Researcher: The target is a winged helix-turn-helix domain-containing protein from Pseudonocardiaceae, possibly just one domain of it.

Target sequence: MTHTVRVHDRPVPLTRKEFELLTLLACHPGDVVGRRQILRQVWDDDDLTRSRTIDTHVNSLRRKLGSSDWVVTVRGVGFRLAEI

Starting nanobody, numbered sequentially along the chain: QVQLQESGGGLVQPGGSLRLSCAASGRAFSRYPASWFRQAPGKEREFVATATPTGALTFYADSVQGRFTVSRDNAKNTVYLQMNSLKPEDTAVYYCAIQIPISTEETRRYWGQGTQVTVSS

Modeller: All structures and outcomes here are computed predictions, with no experimental test behind them.

Researcher: The first trial changes the binder's Arg31 to Trp in CDR1, Thr54 to Met in CDR2 and Pro101 to Trp in CDR3. What do the original residues touch?

Modeller: That is unknown, since the starting design has no reliable placement on the target. The variant comes out behind in the prediction and is also unplaced, so contacts cannot say why.

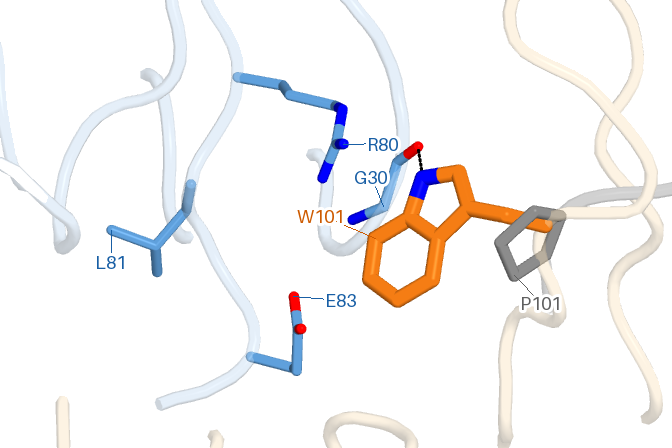
Pro101 to Trp near target Arg80, Leu81 and Glu83, with the old binder laid onto the new pose; close-ups show old side chains gray, new ones orange and target residues blue. Each close-up shows one of several predicted models, with close polar atoms joined by dashes; only those that persist from model to model count as bonds in the text.

Researcher: What about Leu57 to His in CDR2, with Glu105 to Asp in CDR3?

Modeller: The calculation disfavors the pair. One becomes more polar and the other shorter, but there is no dependable interface to interpret.

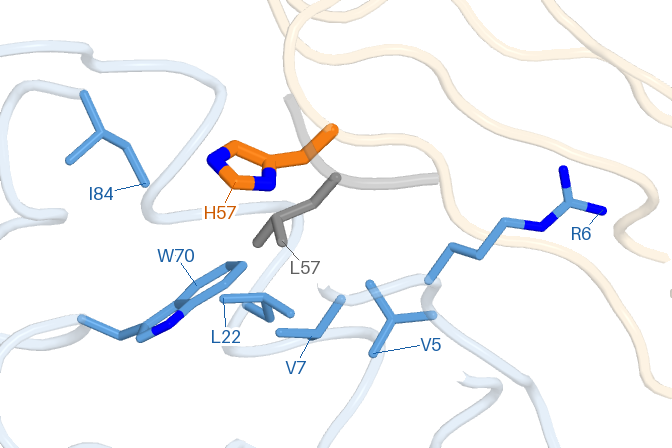
Leu57 to His near target Val5, Val7, Leu22 and Trp70.

Researcher: And Tyr32 to Phe in CDR1, with Leu57 to Glu and Thr58 to Ile in CDR2?

Modeller: Predicted binding is weaker, and the pose remains uncertain.

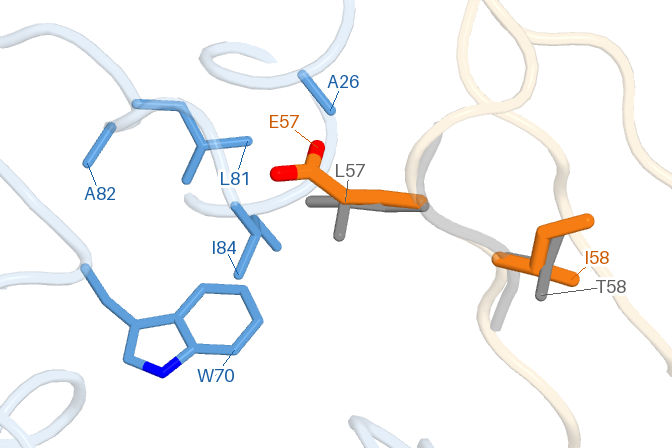
Leu57 to Glu and Thr58 to Ile near target Trp70, Leu81 and Ile84, with the old binder laid onto the new pose.

Researcher: How do Arg31 to Pro and Glu105 to Phe fare?

Modeller: They come out about level in the prediction, still without a settled pose. The starting design remains the parent, the best so far, on which each trial builds.

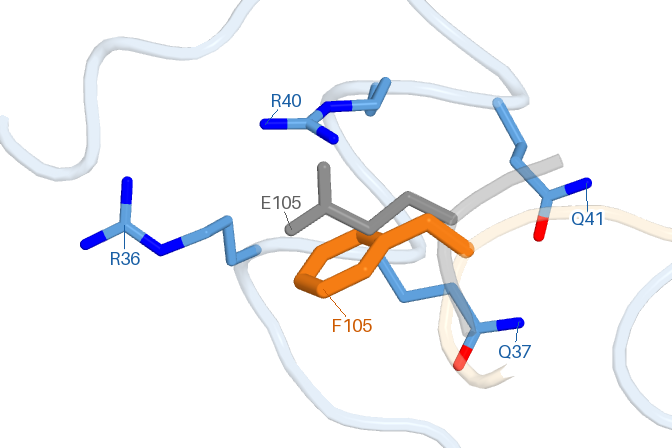
Glu105 to Phe near target Gln37, Arg40 and Gln41.

Researcher: Next come Leu57 to Thr and Thr58 to Ser, with Thr107 to Glu in CDR3.

Modeller: These are expected to hurt. Again, no trustworthy contacts explain it.

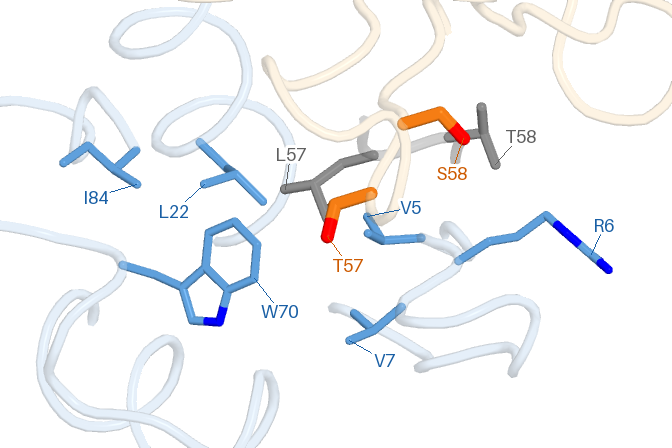
Leu57 to Thr and Thr58 to Ser near target Val5, Arg6, Val7 and Trp70.

Researcher: What happens with Pro33 to Leu in CDR1 and Pro53 to Gly in CDR2?

Modeller: The calculation favors this variant, which becomes the parent and has a credible pose. Leu33 rests against Ala26 and Cys27 on a target helix, while Gly53 grazes the target's Ile84. Leucine offers a nonpolar surface, and removing the prolines may free the loops to fit, though neither change can be credited alone.

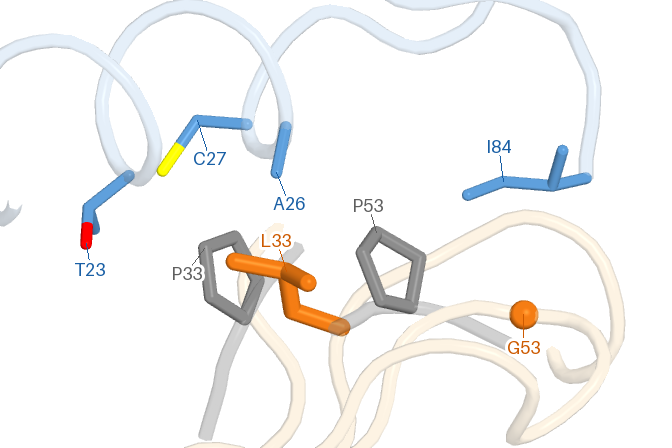
Pro33 to Leu and Pro53 to Gly near target Thr23, Ala26, Cys27 and Ile84.

Researcher: On that parent, what about Ala56 to Tyr, Leu57 to Val and Phe59 to Gln, all in CDR2?

Modeller: Ala56 touches target Trp70 and forms a backbone hydrogen bond with His8. Leu57 nestles among target Val5, Val7, Leu22, Trp70, Leu81 and Ile84, and Phe59 meets Val5, Phe19 and Leu22. Together the changes weaken predicted binding. Tyr56 adds packing against target His8 and Ile84, but Val57 keeps only Val5 and Ile84, and Gln59 loses Leu22. Poorer coverage of this hydrophobic patch is the likely cost.

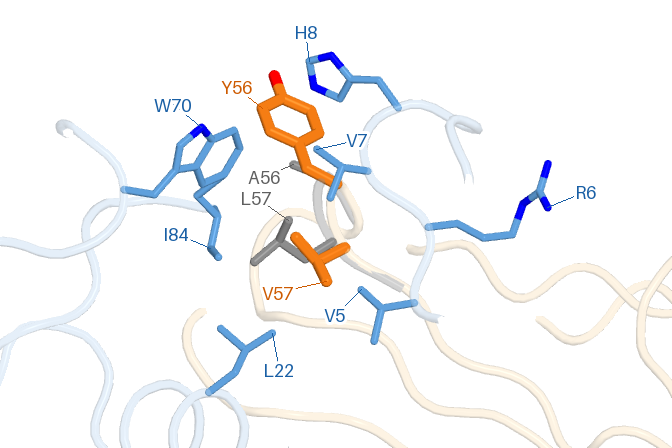
Leu57 to Val and Ala56 to Tyr near target Val5, Val7, His8, Leu22 and Trp70.

Researcher: Suppose we take Ala56 to Lys, with Thr104 to Ser and Glu105 to Asn in CDR3?

Modeller: Besides Ala56's contacts, Thr104 brushes target His28 and Gln37. Glu105 leans on target Gln37, forms a salt bridge with Arg40, and hydrogen-bonds through its backbone to Gln41. The variant falls behind in the prediction. Ser104 behaves much as before, but neutral Asn105 retains only Gln37. Lys56 trades packing on target Trp70 for His8, and binder Leu57 loses target Leu81. The lost charge pairing and nonpolar contact could both contribute.

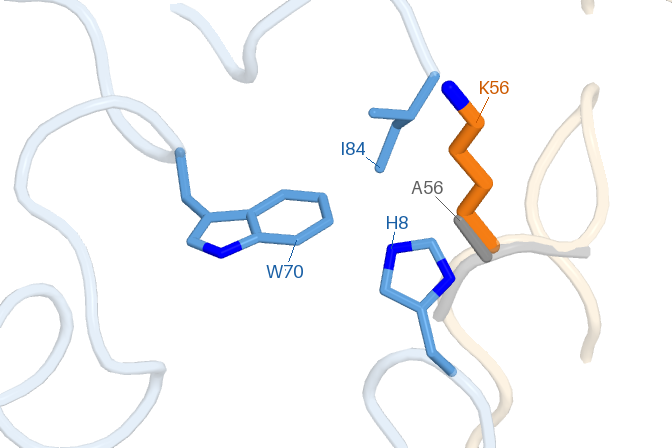
Ala56 to Lys near target His8, Trp70 and Ile84.

Researcher: What about Tyr32 to Pro and Phe59 to Tyr?

Modeller: Tyr32 lies against target Pro29, and Phe59 against the hydrophobic patch. Predicted binding is far weaker, and the pose becomes unreliable. Proline may distort CDR1, but its effect cannot be separated from that of the hydroxyl added at 59.

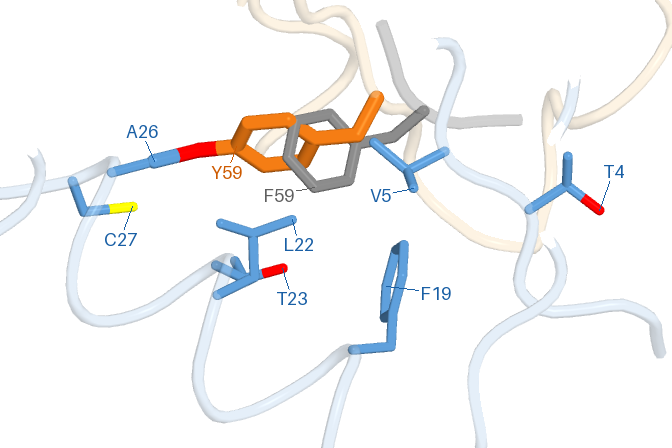
Phe59 to Tyr near target Val5, Phe19, Leu22 and Thr23.

Researcher: And Thr54 to Leu, Thr58 to Glu and Thr107 to Trp?

Modeller: Thr54 touches target Ile84 and bonds to it backbone to backbone, Thr58 pairs its backbone with that of target Arg6, and Thr107 skims target Cys27 and His28. Predicted binding is about unchanged, so the parent stays. The backbone bonds survive, Glu58 adds a salt bridge to Arg6, and Trp107 settles against Cys27 and His28, though binder Leu57 loses target Leu81. Extra contacts need not bring a net gain, perhaps because burying polar groups has its own cost.

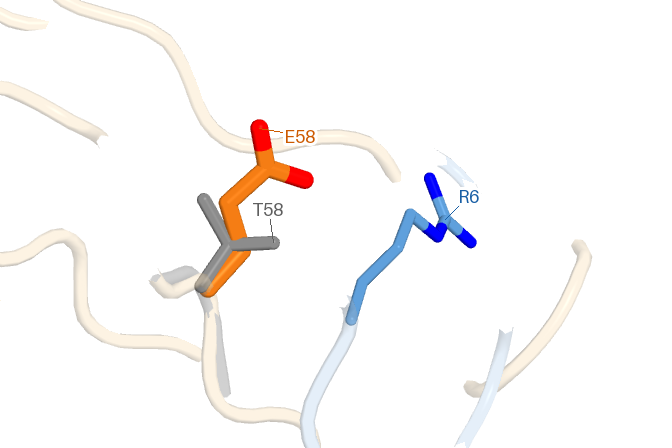
Thr58 to Glu beside target Arg6.

Researcher: How about Arg31 to Ser, Phe59 to Tyr and Glu105 to Asp?

Modeller: Arg31 hydrogen-bonds to the backbone of target Pro29, Phe59 covers the patch, and Glu105 pairs with target Arg40. The set is disfavored by the calculation, and the binder shifts. Tyr59 keeps the patch and hydrogen-bonds to target Thr23, so tyrosine can fit here. However, Ser31 and Asp105 lose their predecessors' partners, and binder Leu33 leaves target Ala26 and Cys27 for Pro29, Leu81 and Glu83. The shorter side chains may anchor the loops less well.

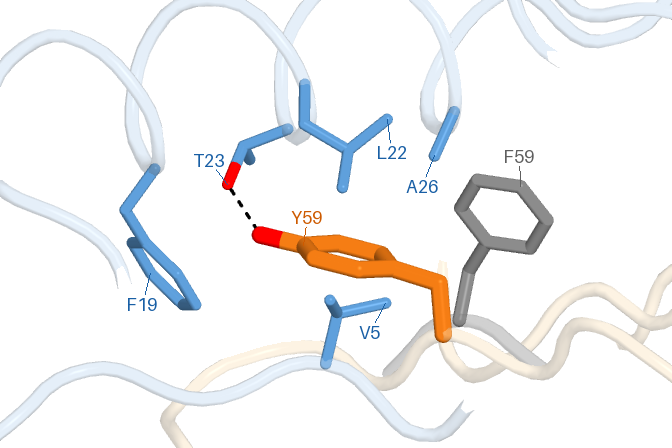
Phe59 to Tyr near target Val5, Phe19, Leu22 and Thr23, with the old binder laid onto the new pose.

Researcher: What if Glu105 to Asp comes with Thr107 to Tyr?

Modeller: Glu105 holds the salt bridge, while Thr107 makes only glancing contact. The pair is expected to hurt, and no clear pose remains. Aspartate keeps the charge but may lack the reach for target Arg40; the tyrosine could also contribute.

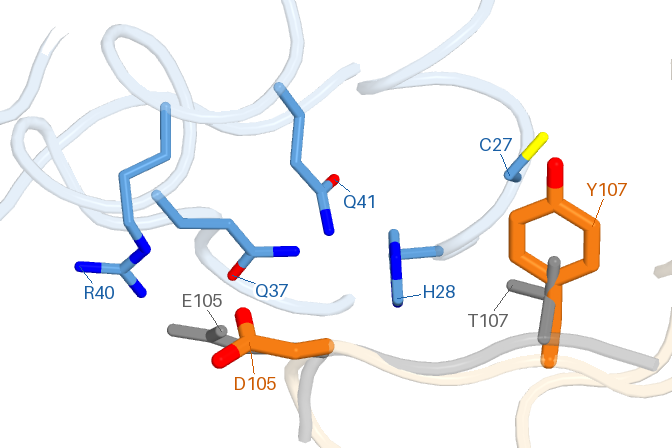
Glu105 to Asp and Thr107 to Tyr near target Cys27, His28, Gln37 and Arg40, with the variant laid onto the parent's pose.

Researcher: And Gly53 to Met, Thr58 to Tyr and Glu105 to Asp?

Modeller: The old residues respectively graze target Ile84, bond to Arg6's backbone and pair with Arg40. This variant comes out far behind in the prediction, with no reliable placement. Added bulk in CDR2 might compound the shortened acid.

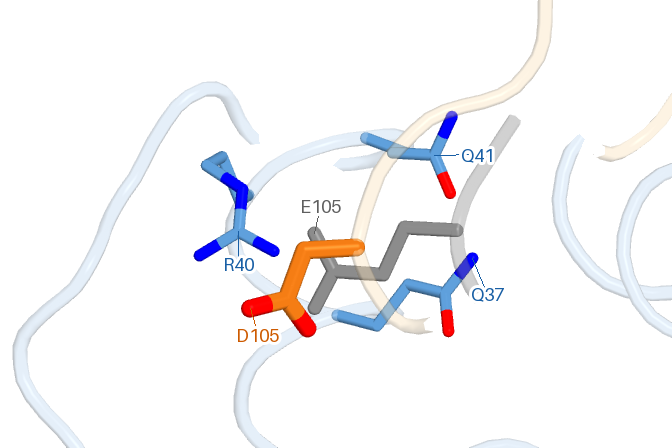
Glu105 to Asp near target Gln37, Arg40 and Gln41.

Researcher: What about Gly53 back to Pro, with Thr58 to Gln?

Modeller: These positions sit by target Ile84 and Arg6. The calculation strongly disfavors the pair, and the pose is uncertain. Since the similarly sized glutamate is tolerated at 58 in another combination, I suspect proline's restricted backbone, but that is an inference.

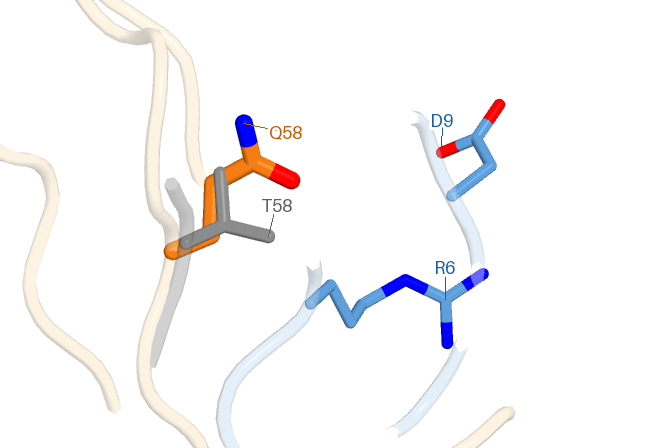
Thr58 to Gln near target Arg6 and Asp9.

Researcher: And Leu33 back to Pro, with Gln99 to Asn in CDR3?

Modeller: Leu33 contacts target Ala26 and Cys27, and Gln99 just reaches Cys27. Predicted binding is weaker, without a dependable pose. Losing leucine's packing is a plausible cause, though it is not isolated.

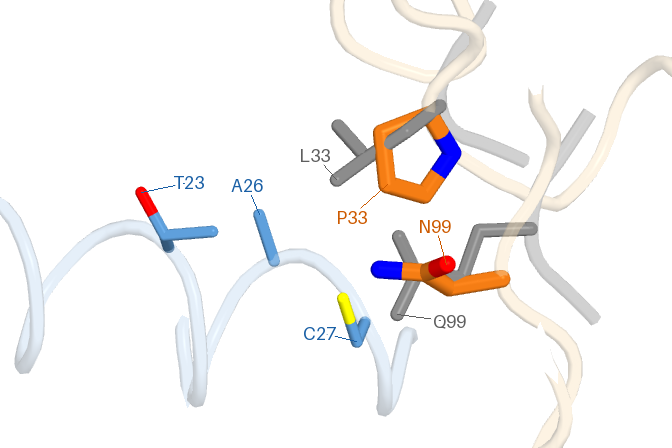
Leu33 to Pro and Gln99 to Asn near target Thr23, Ala26 and Cys27.

Researcher: How do Thr54 to Asn, Thr58 to Ser and Phe59 to Trp fare?

Modeller: The threonines make backbone bonds with target Ile84 and Arg6, while Phe59 touches target Val5, Phe19 and Leu22. This variant comes out far ahead in the prediction and becomes the parent. Asn54 hydrogen-bonds to Ile84's backbone through its side chain, and Ser58 preserves the Arg6 pairing. Trp59 keeps Val5 and Phe19 and exchanges Leu22 for Thr23. Its broader ring may fit the surface better, but these modest contact differences do not fully explain so large a gain, and the changes share the credit.

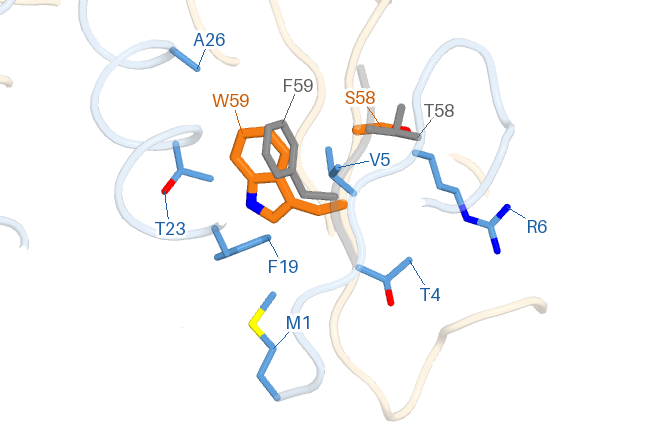
Phe59 to Trp and Thr58 to Ser near target Val5, Arg6, Phe19 and Thr23.

Researcher: What about Ser58 to Trp, Pro101 to Asn and Glu105 to Lys?

Modeller: Ser58 pairs with target Arg6, Pro101 lightly touches target Cys27, His28 and Pro29, and Glu105 bridges to Arg40. The changes are expected to hurt greatly, and the binder can no longer be placed reliably. Lysine could repel Arg40, and tryptophan might crowd the backbone pairing.

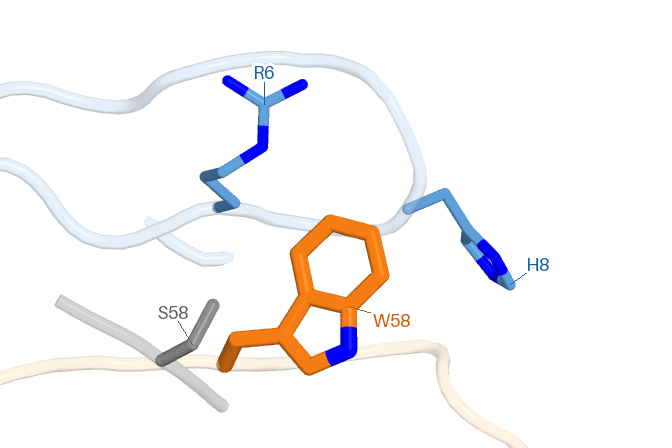
Ser58 to Trp near target Arg6 and His8.

Researcher: Which design is best overall?

Modeller: The one carrying Pro33 to Leu, Pro53 to Gly, Thr54 to Asn, Thr58 to Ser and Phe59 to Trp. It is far ahead of the start in the prediction, with a confidently modelled interface.

Final sequence: QVQLQESGGGLVQPGGSLRLSCAASGRAFSRYLASWFRQAPGKEREFVATATGNGALSWYADSVQGRFTVSRDNAKNTVYLQMNSLKPEDTAVYYCAIQIPISTEETRRYWGQGTQVTVSS

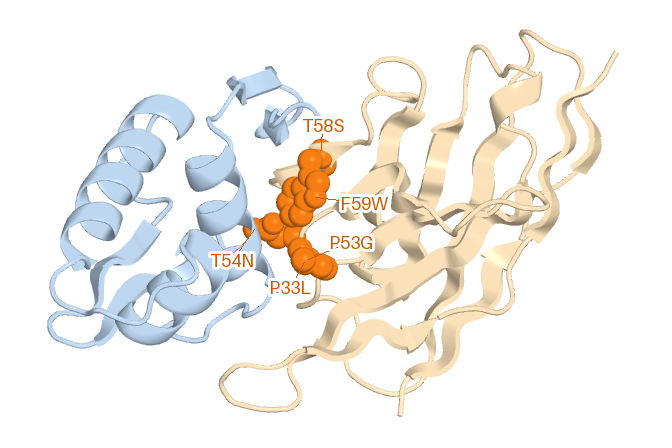
The final complex, with the target pale blue, the binder pale orange and side chains that differ from the start as orange spheres.

Researcher: So what does this target want from a binder?

Modeller: The predictions favor a CDR2 that pairs its backbone with target Arg6 and His8 while covering the neighboring hydrophobic patch. That means leucine at binder position 57, a large aromatic at 59, and small residues at 53, 56 and 58, with Asn54 bonding to target Ile84. In CDR1, Leu33 covers target Ala26 and Cys27, while Arg31 and Tyr32 engage Pro29. In CDR3, Glu105 supplies a long acidic side chain for target Arg40. The framework contributes too, with Tyr60 and Gln65 at target Arg6, and Asp62 at Met1 and Thr2.

The calculations lean against proline at 32, 33 or 53, smaller or polar residues at 57, bulky aromatics at 58, and shortening or reversing the acid at 105. Because every trial combines changes, these preferences for individual positions remain inferences.